# Editing a minibinder against an ArsR-type helix-turn-helix protein

The target is an HTH ArsR-type domain-containing protein from a Patescibacteria bacterium, and the sequence used may be just one domain of it. The binder is a 67-residue minibinder. All structures and outcomes here come from computation, not experiment.

Target sequence: MTIKYLEKIFKSLATRKRLEIIKLLTTQGGMSVSDIANRIKLSLKSTSKHLIVLRQAGFLDREQKQYDALYSLAADLSSHERYLLKLVSD

Starting binder: FSEKLKKYIIRTIQNLAELVRVGLADLERFKEFIEEIRQVAIESGNEKFAKNLLELRDHSVKTIESQ

Co-folded model of the target and the binder:
């Protein structure tokens, strides 16, 4: 694991709203951008930007469904990412 | 560790501490997470930063428990 990878992970978590998204997804299956936006009380645009950042850091998978793309926690999280999930799970 | 990485780590810990304070994350897992980062910092030769993480943990725990 490289320092640049750690920087990407921690940069993605340096915003409270992104931690709230991760926690939300630990208790939910896949969620659409609009459902996430409603739960964290942000605009669709801001929520979409947060989801892109989290996906690029490896926290989320995106799957196109019938009506919307659904975001969920990635199936192949790194050991450090998995440890973070344990912290906010329950 | 770069200064940017250290800043992101501190901000992440502060954000997590707030989640613990409002009942959205577990205090013992929060302490364990900081210990994990401390070990990574030590292994990377960042021992002063590792010490700073202990101080941040202790301060955060004291603040959380005083509520």
């Amino acid at each position: 694991m490289t320092i640049k990878y750690l920087e990407k992970i921690f940069k993605s978590l340096a915003t409270r709203k992104r931690l709230e998204i991760i926690k939300l997804l630990t208790t939910q299956g896949g969620m659409s951008v609009s459902d996430i936006a409603n739960r964290i009380k942000l605009s669709l645009k801001s929520t979409s930007k947060h989801l892109i950042v989290l996906r690029q850091a490896g926290f989320l998978d995106r799957e196109q469904k019938q009506y919307d793309a659904l975001y969920s926690l990635a199936a192949d999280l790194s050991s450090h990412e998995r440890y973070l999930l344990k912290l906010v799970s329950d | 560790f770069s200064e940017k990485l250290k800043k992101y780590i501190i901000r992440t810990i502060q954000n997590l501490a707030e989640l613990v304070r409002v009942g959205l994350a577990d205090l013992e897992r929060f302490k364990e997470f900081i210990e994990e980062i401390r070990q990574v910092a030590i292994e990377s030769g960042n021992e002063k930063f590792a010490k700073n993480l202990l101080e941040l943990r202790d301060h955060s725990v004291k603040t959380i428990e005083s509520q």

The site is mostly helical, comprising target residues from Ile3 to Lys23 and a C-terminal stretch from Tyr83 to Asp90. Hydrophobic side chains, including the target's Phe10, Leu19, Leu84 and Leu87, lie among charged ones such as its Glu7, Arg16 and Lys23. The binder meets this surface mainly with its first two helices and the loop between them.

Every edit is in the binder, and each mutant is built on and compared with the parent, the best design so far.

## 1. Asp26Ser/Glu32Gln

With Asp26Ser/Glu32Gln, the predicted association with the target seems to hold. Binder Asp26, in the loop, only grazes target Leu87, and serine grazes target Leu87 and Asp90. Glu32 on helix 2 brushes target Tyr83, while glutamine finds no lasting partner. These acids are peripheral, which may be why their charge is dispensable. The parent is kept.

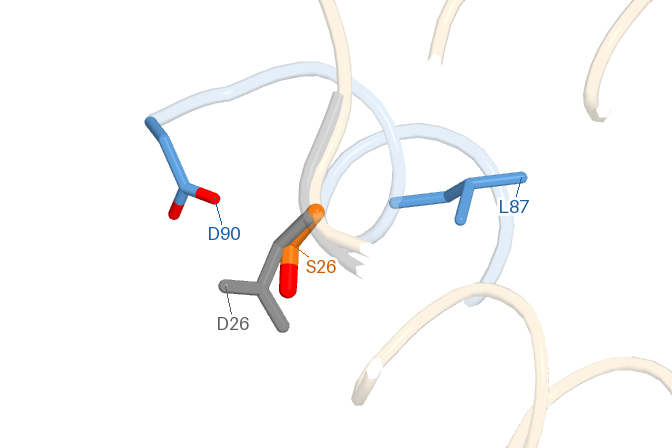
Asp26Ser beside target Leu87 and Asp90, with the old side chain gray, the new one orange and target residues blue, as in all close-ups. Dashes in these pictures mark polar contacts in a single prediction; the discussion ignores those that don't recur across predictions.

## 2. Leu5Ala

The computed effect of Leu5Ala on binding is a large reduction. Binder Leu5, on helix 1, rests against target Leu6, Glu7 and Phe10, and with alanine no reliable bound arrangement emerges. A methyl group is probably too short to cover this largely hydrophobic patch. Leucine stays.

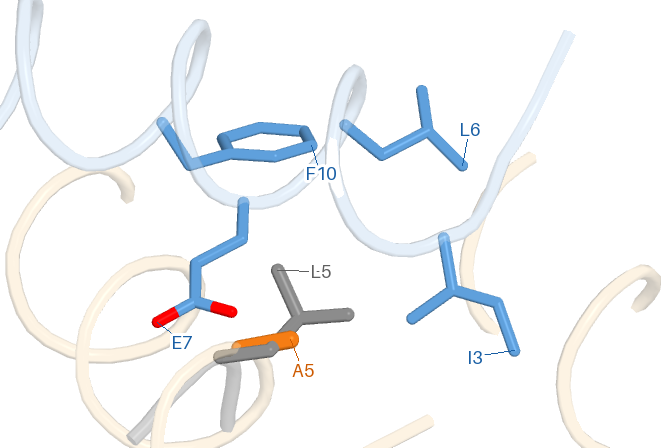
Leu5Ala with target Ile3, Leu6, Glu7 and Phe10.

## 3. Leu5Ile/Phe33Val

If Leu5Ile/Phe33Val is made, the binder is predicted to bind far worse. In the parent, Phe33 reaches from helix 2 to target Phe10, Tyr83, Leu84 and Leu87, linking the two segments of the site. The mutant cannot be placed with confidence. Valine would leave much of the ring's space empty, but the reshaped side chain at position 5 could also contribute. Both edits are dropped.

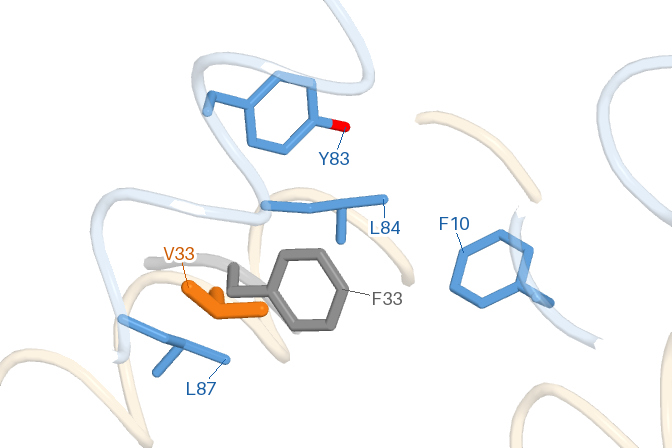
Phe33Val with target Phe10, Tyr83, Leu84 and Leu87.

## 4. Asn15Ala

The next edit is Asn15Ala, and the predicted outcome for binding is essentially no change. Binder Asn15, on helix 1, hydrogen-bonds to the backbone of target Leu13 and Ala14 and lies against target Arg16 and Leu19. Alanine gives up those bonds and sits against target Thr15 and Arg16. The bonds may only just repay the cost of stripping water from the amide. The parent stands.

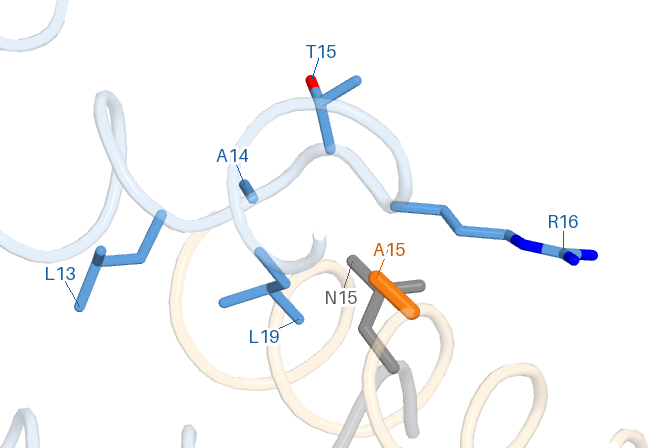
Asn15Ala with target Leu13, Ala14, Thr15, Arg16 and Leu19.

## 5. Val22Leu/Leu24Met

Val22Leu/Leu24Met favors binding in the model. Binder position 22, at the end of helix 1, only skims target Arg16 with either side chain. Met24 in the loop keeps leucine's contact and backbone hydrogen bond with target Lys23. The gains appear nearby, where binder Ala25 now meets target Leu87 and binder Arg29 lies along target Lys86. The loop may be settling more snugly, though neither edit can be credited alone. This mutant becomes the parent.

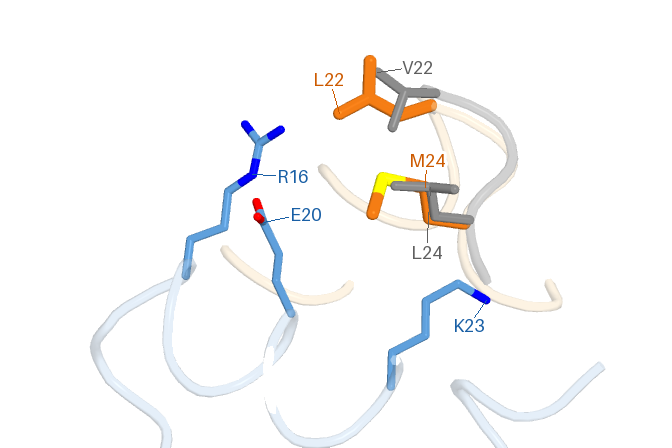
Leu24Met and Val22Leu with target Arg16, Glu20 and Lys23.

## 6. Val40Ile

Against the new parent, Val40Ile leaves modelled binding comparable. Binder Val40, on helix 2, is just within reach of target Leu6 and His80, and the longer isoleucine makes firmer contact with that histidine. Extra hydrophobic bulk at this edge seems to earn little, and the edit is not kept.

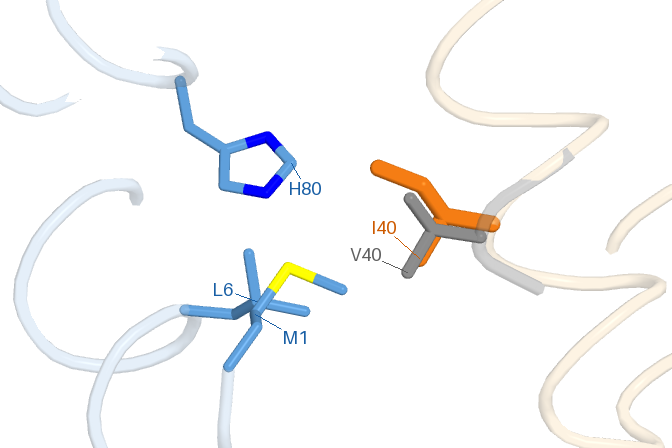
Val40Ile with target Met1, Leu6 and His80.

## 7. Leu5Ile/Glu36Tyr

With Leu5Ile/Glu36Tyr, the modelled association appears to hold. Binder Ile5 keeps target Leu6 and Glu7 but loses target Phe10. On helix 2, Tyr36 preserves glutamate's hydrogen bond to target His80 and its contact with target Tyr83, and also leans on the histidine. A loss and a gain may be cancelling. Since isoleucine is tolerated here, Phe33Val becomes the likelier cause of the drop in mutant 3. The parent is unchanged.

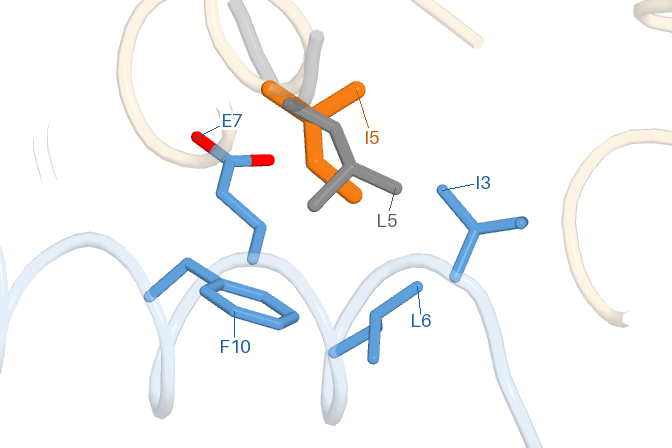
Leu5Ile with target Ile3, Leu6, Glu7 and Phe10.

## 8. Asn15Tyr/Ala25Val

The predicted effect of Asn15Tyr/Ala25Val is a large reduction in binding. Binder Tyr15 lies against target Ala14, Thr15 and Arg16 without asparagine's hydrogen bonds. Val25 only brushes target Leu87 and Val88, and the backbone hydrogen bond from binder Asp26 to target Leu87 disappears. Alanine at position 15 also lacks the amide yet is tolerated, so crowding by the ring or by the branched valine is the more plausible cause. Neither edit is kept.

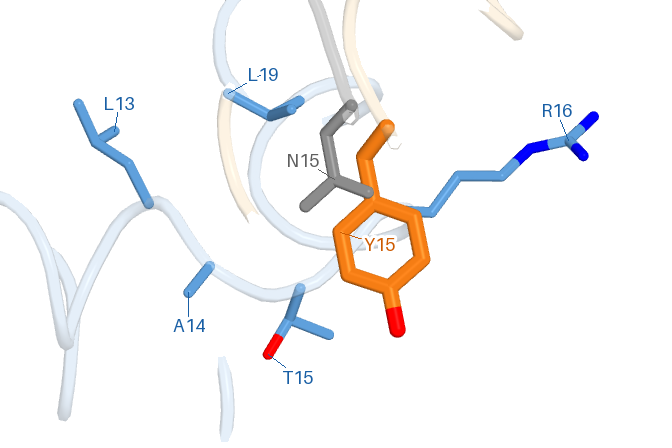
Asn15Tyr with target Leu13, Ala14, Thr15, Arg16 and Leu19.

## 9. Lys4Arg

If Lys4Arg is made, the binder is expected to bind about equally well. Binder Lys4, early in helix 1, has only marginal contact with target Glu7, whereas arginine lies against it and forms a salt bridge. Ion pairs at the rim of an interface compete with water, which may explain the lack of benefit. Lysine stays.

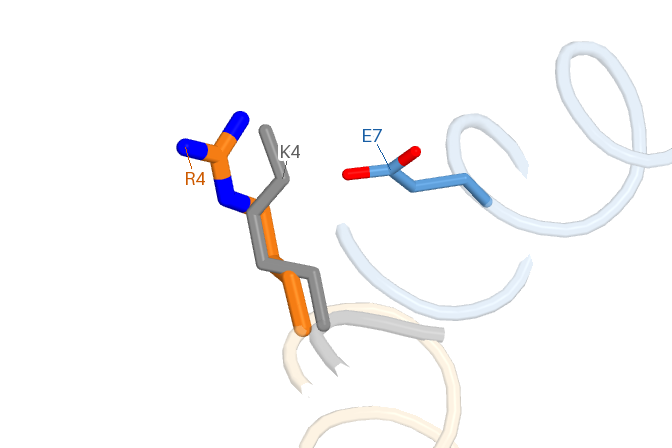
Lys4Arg with target Glu7.

## 10. Ile9Leu/Met24Leu

The binder now takes Ile9Leu/Met24Leu, and the computed outcome is a decline in binding. Leu9 on helix 1 touches target Phe10 as isoleucine does, and Leu24 keeps the contacts with target Lys23. However, binder Leu5 loses target Phe10, and binder Ala25 and Asp26 lose target Leu87. Position 24 reverts to its starting residue, so part of mutant 5's gain may be undone, but Ile9Leu could equally be responsible. The parent is retained.

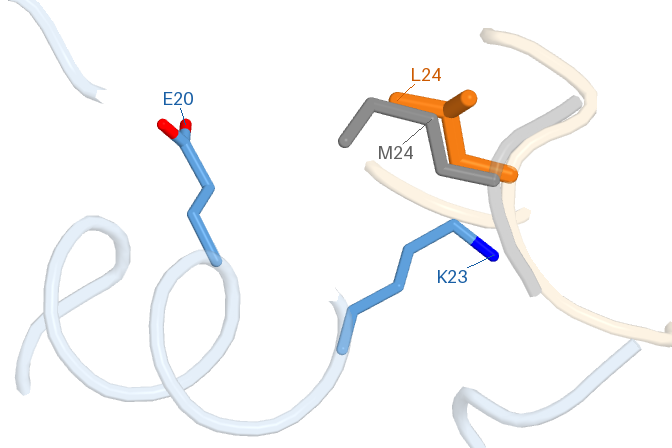
Met24Leu with target Glu20 and Lys23.

## 11. Asn15Ala/Leu19Met

Asn15Ala/Leu19Met is predicted to favor binding. Binder Ala15 again trades hydrogen bonds for contact with target Thr15 and Arg16. A helical turn away, binder Leu19 touches target Arg16 and Leu19, and methionine extends that reach to target Glu20 and Val88. Its flexible, unbranched chain seems suited to lying between hydrophobic residues and the stems of charged ones.

Asn15Ala alone is neutral on the starting design, which points to methionine, although the edits may cooperate. Some loop contacts with target Leu87 are lost, but this mutant becomes the parent.

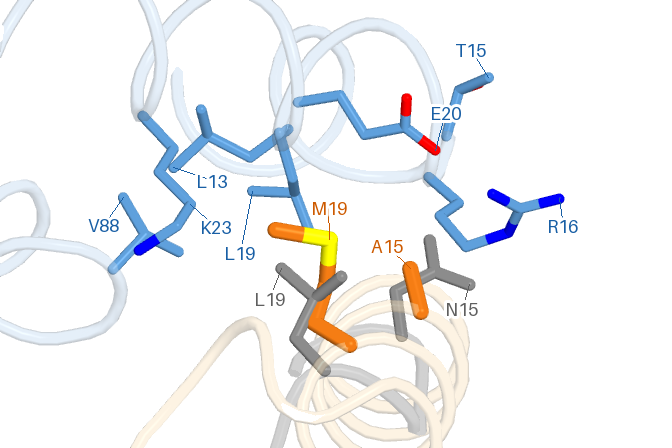
Asn15Ala and Leu19Met with target Leu13, Thr15, Arg16, Leu19, Glu20, Lys23 and Val88.

## 12. Ile9Leu/Phe33Ile

Relative to this parent, Ile9Leu/Phe33Ile greatly reduces modelled binding. Binder Leu9 still meets target Phe10, but Ile33 retains only target Leu87, losing the ring's contacts with target Phe10 and Leu84. Binder Arg29 also loses its hydrogen bonds to the backbone of target Lys86 and Ser89. An underfilled space at position 33 would fit mutant 3, though Ile9Leu also appears in the weaker mutant 10. Both edits are discarded.

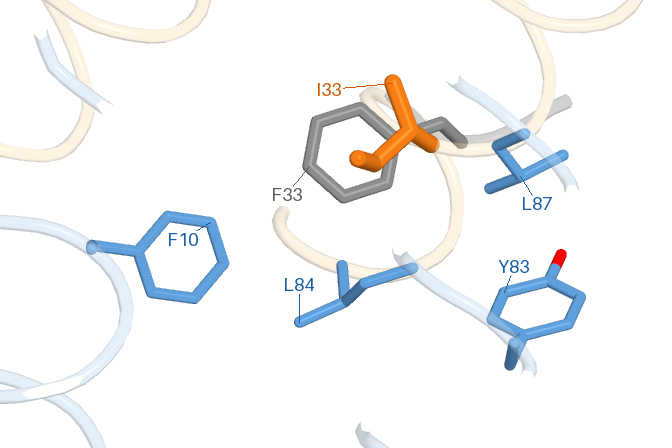
Phe33Ile with target Phe10, Tyr83, Leu84 and Leu87.

## 13. Tyr8Glu/Ile37Leu

With Tyr8Glu/Ile37Leu, the computed association seems to hold. Binder Tyr8, on helix 1, covers target Glu7, Phe10 and Lys11, and glutamate keeps the phenylalanine and lysine contacts. Leu37 on helix 2 only grazes target Phe10, which isoleucine contacts more fully. A negative charge near target Lys11 may offset the lost packing, although no salt bridge is seen. The parent stays.

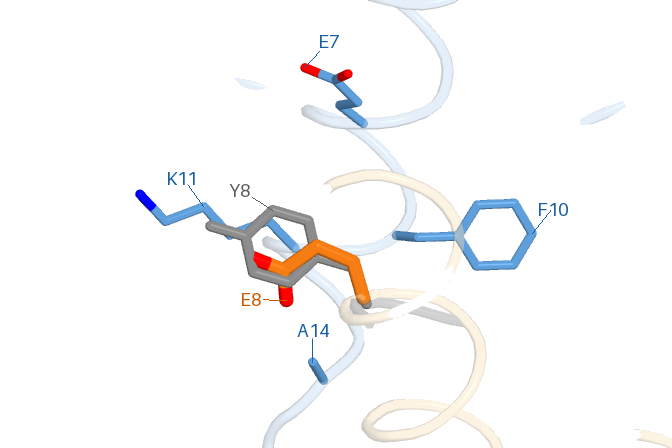
Tyr8Glu with target Glu7, Phe10, Lys11 and Ala14.

## 14. Val40Ser

The predicted effect of Val40Ser on binding is an improvement. In this parent, binder Val40 has no persistent contact with the target, and neither does serine, so the contacts do not explain the gain. A small polar residue may simply suit this edge of helix 2. The mutant becomes the parent.

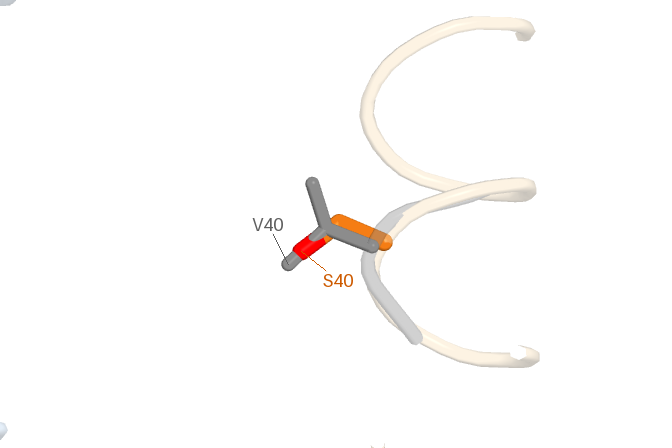
Val40Ser, with no target residue near enough to be drawn.

## 15. Lys4Leu/Ala25Met

If Lys4Leu/Ala25Met is made, the binder is predicted to bind worse. Binder Leu4 keeps the contact with target Glu7 and removes a positive charge close to the target's own Lys4. Met25 presses on target Leu87, which alanine only skims in this parent. Meanwhile binder Leu16 loses that same leucine, and binder Met19 loses target Val88. The larger loop residue may displace its neighbors, though the edits are not separated here. Neither is kept.

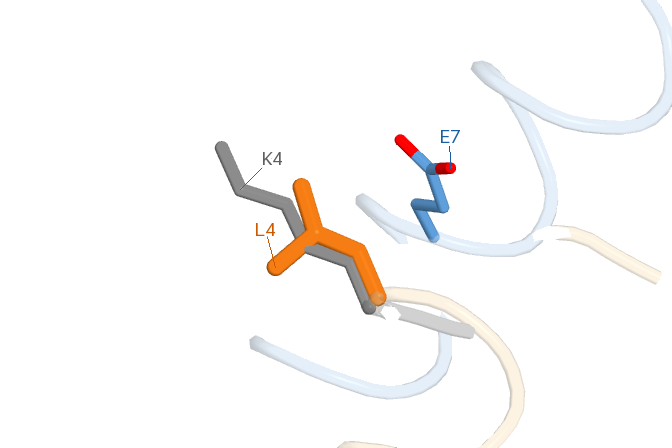
Lys4Leu with target Glu7.

## 16. Ala25Met/Arg29Lys

The next pair is Ala25Met/Arg29Lys, and the modelled outcome is a decline in binding. Binder Arg29, on helix 2, hydrogen-bonds to the backbone of target Lys86 and Ser89, while lysine reaches only the serine. Met25 again meets target Leu87, and again binder Leu16 loses that residue and binder Met19 loses target Val88, this time along with target Lys23. The repetition suggests that Met25 gains its contact at the expense of helix 1. The parent is kept.

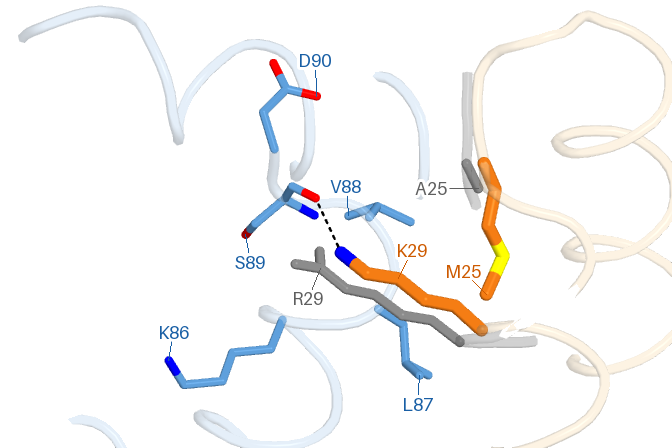
Arg29Lys and Ala25Met with target Lys86, Leu87, Val88, Ser89 and Asp90.

## 17. Tyr8Ile/Met24Arg

Tyr8Ile/Met24Arg strongly disfavors binding in the model. In the parent, binder Tyr8 covers target Glu7, Phe10 and Lys11, and binder Met24 lies along target Glu20 and Lys23. The mutant yields no trustworthy complex, so any explanation is tentative. Arginine would bring a positive charge beside target Lys23, while isoleucine may lack the reach of tyrosine or glutamate. Both edits are dropped.

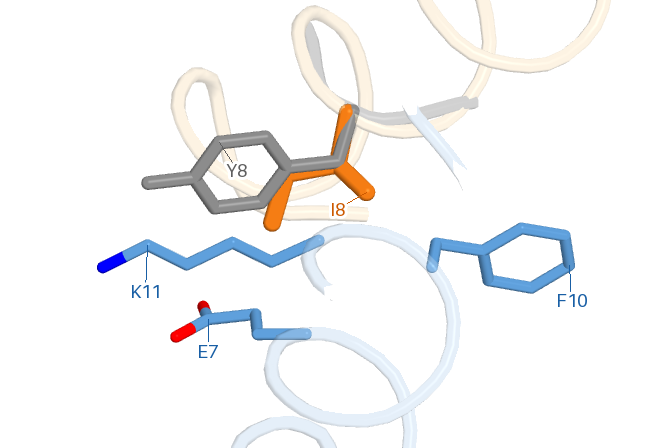
Tyr8Ile, laid onto the parent's pose, with target Glu7, Phe10 and Lys11.

## 18. Arg29Lys

Arg29Lys on its own leaves predicted binding comparable to the parent's. Binder Lys29 hydrogen-bonds to the backbone of target Lys86 but not Ser89. Either long, basic side chain apparently serves near the target's C-terminus. This shifts suspicion for mutant 16 onto Ala25Met, alone or in combination. Arginine stays.

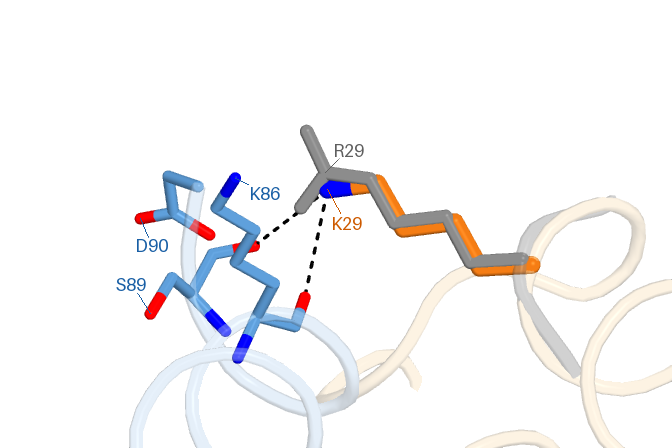
Arg29Lys with target Lys86, Ser89 and Asp90.

## 19. Phe1Met/Phe33Met

With Phe1Met/Phe33Met, the predicted association deteriorates sharply, and no dependable binding mode is found. Binder Phe1 only brushes target Ile3, whereas Phe33 sits against target Phe10, Leu84 and Leu87, making position 33 the likelier cause. Methionine is hydrophobic and fairly large, but probably cannot replace a broad, rigid ring. The parent is kept.

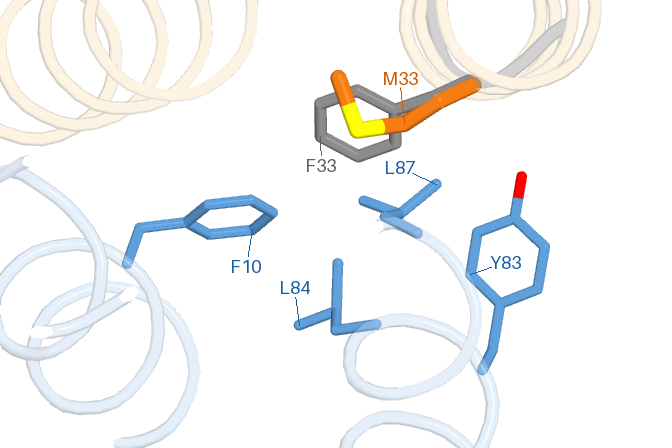
Phe33Met, laid onto the parent's pose, with target Phe10, Tyr83, Leu84 and Leu87.

## The best design

The best design is mutant 14, carrying Asn15Ala/Leu19Met/Val22Leu/Leu24Met/Val40Ser. It is predicted to bind far better than the starting binder, and its interface is modelled with confidence.

Final binder: FSEKLKKYIIRTIQALAEMVRLGMADLERFKEFIEEIRQSAIESGNEKFAKNLLELRDHSVKTIESQ

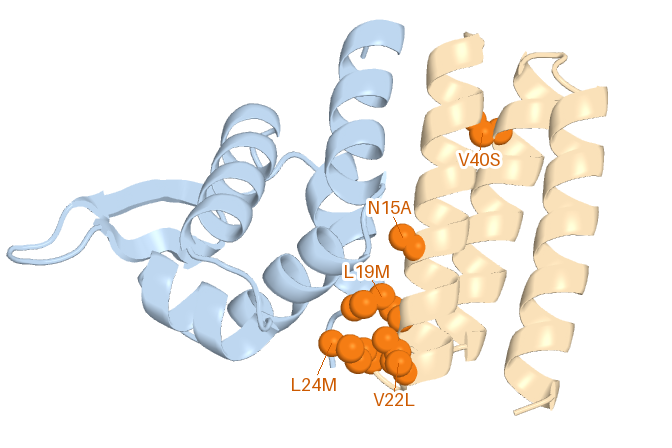
The whole final complex, with the target pale blue, the binder pale orange and side chains that differ from the start shown as orange spheres.

## What this target wants from a binder

The predictions favor a hydrophobic cluster around target Phe10, built from binder Leu5, Tyr8, Ile9 and Phe33, with binder Thr12 hydrogen-bonding to that residue's backbone. Position 5 needs a sizeable aliphatic side chain, and position 33 appears to need its aromatic ring. Every mutant replacing Phe33 is computed to bind far worse, though each carries a second edit.

Further along, the models favor alanine or asparagine at binder position 15 and flexible methionines at 19 and 24, beside target Glu20 and Lys23. Position 25 is best left small, seemingly so that binder Leu16 and Met19 can reach target Leu87 and Val88. Arginine or lysine serves at 29, and serine is preferred at 40. Binder Thr12, Leu16 and Glu18, which forms a salt bridge with target Arg16, are never edited, so their importance is untested.

The predictions argue against alanine at binder position 5, non-aromatic replacements at 33 and added bulk at 25. Leu9, Tyr15, Ile8 and Arg24 in the binder also deserve caution, although each appears only in a paired edit. Extra contacts at the rim, such as the salt bridge from binder Arg4, bring no clear computed gain.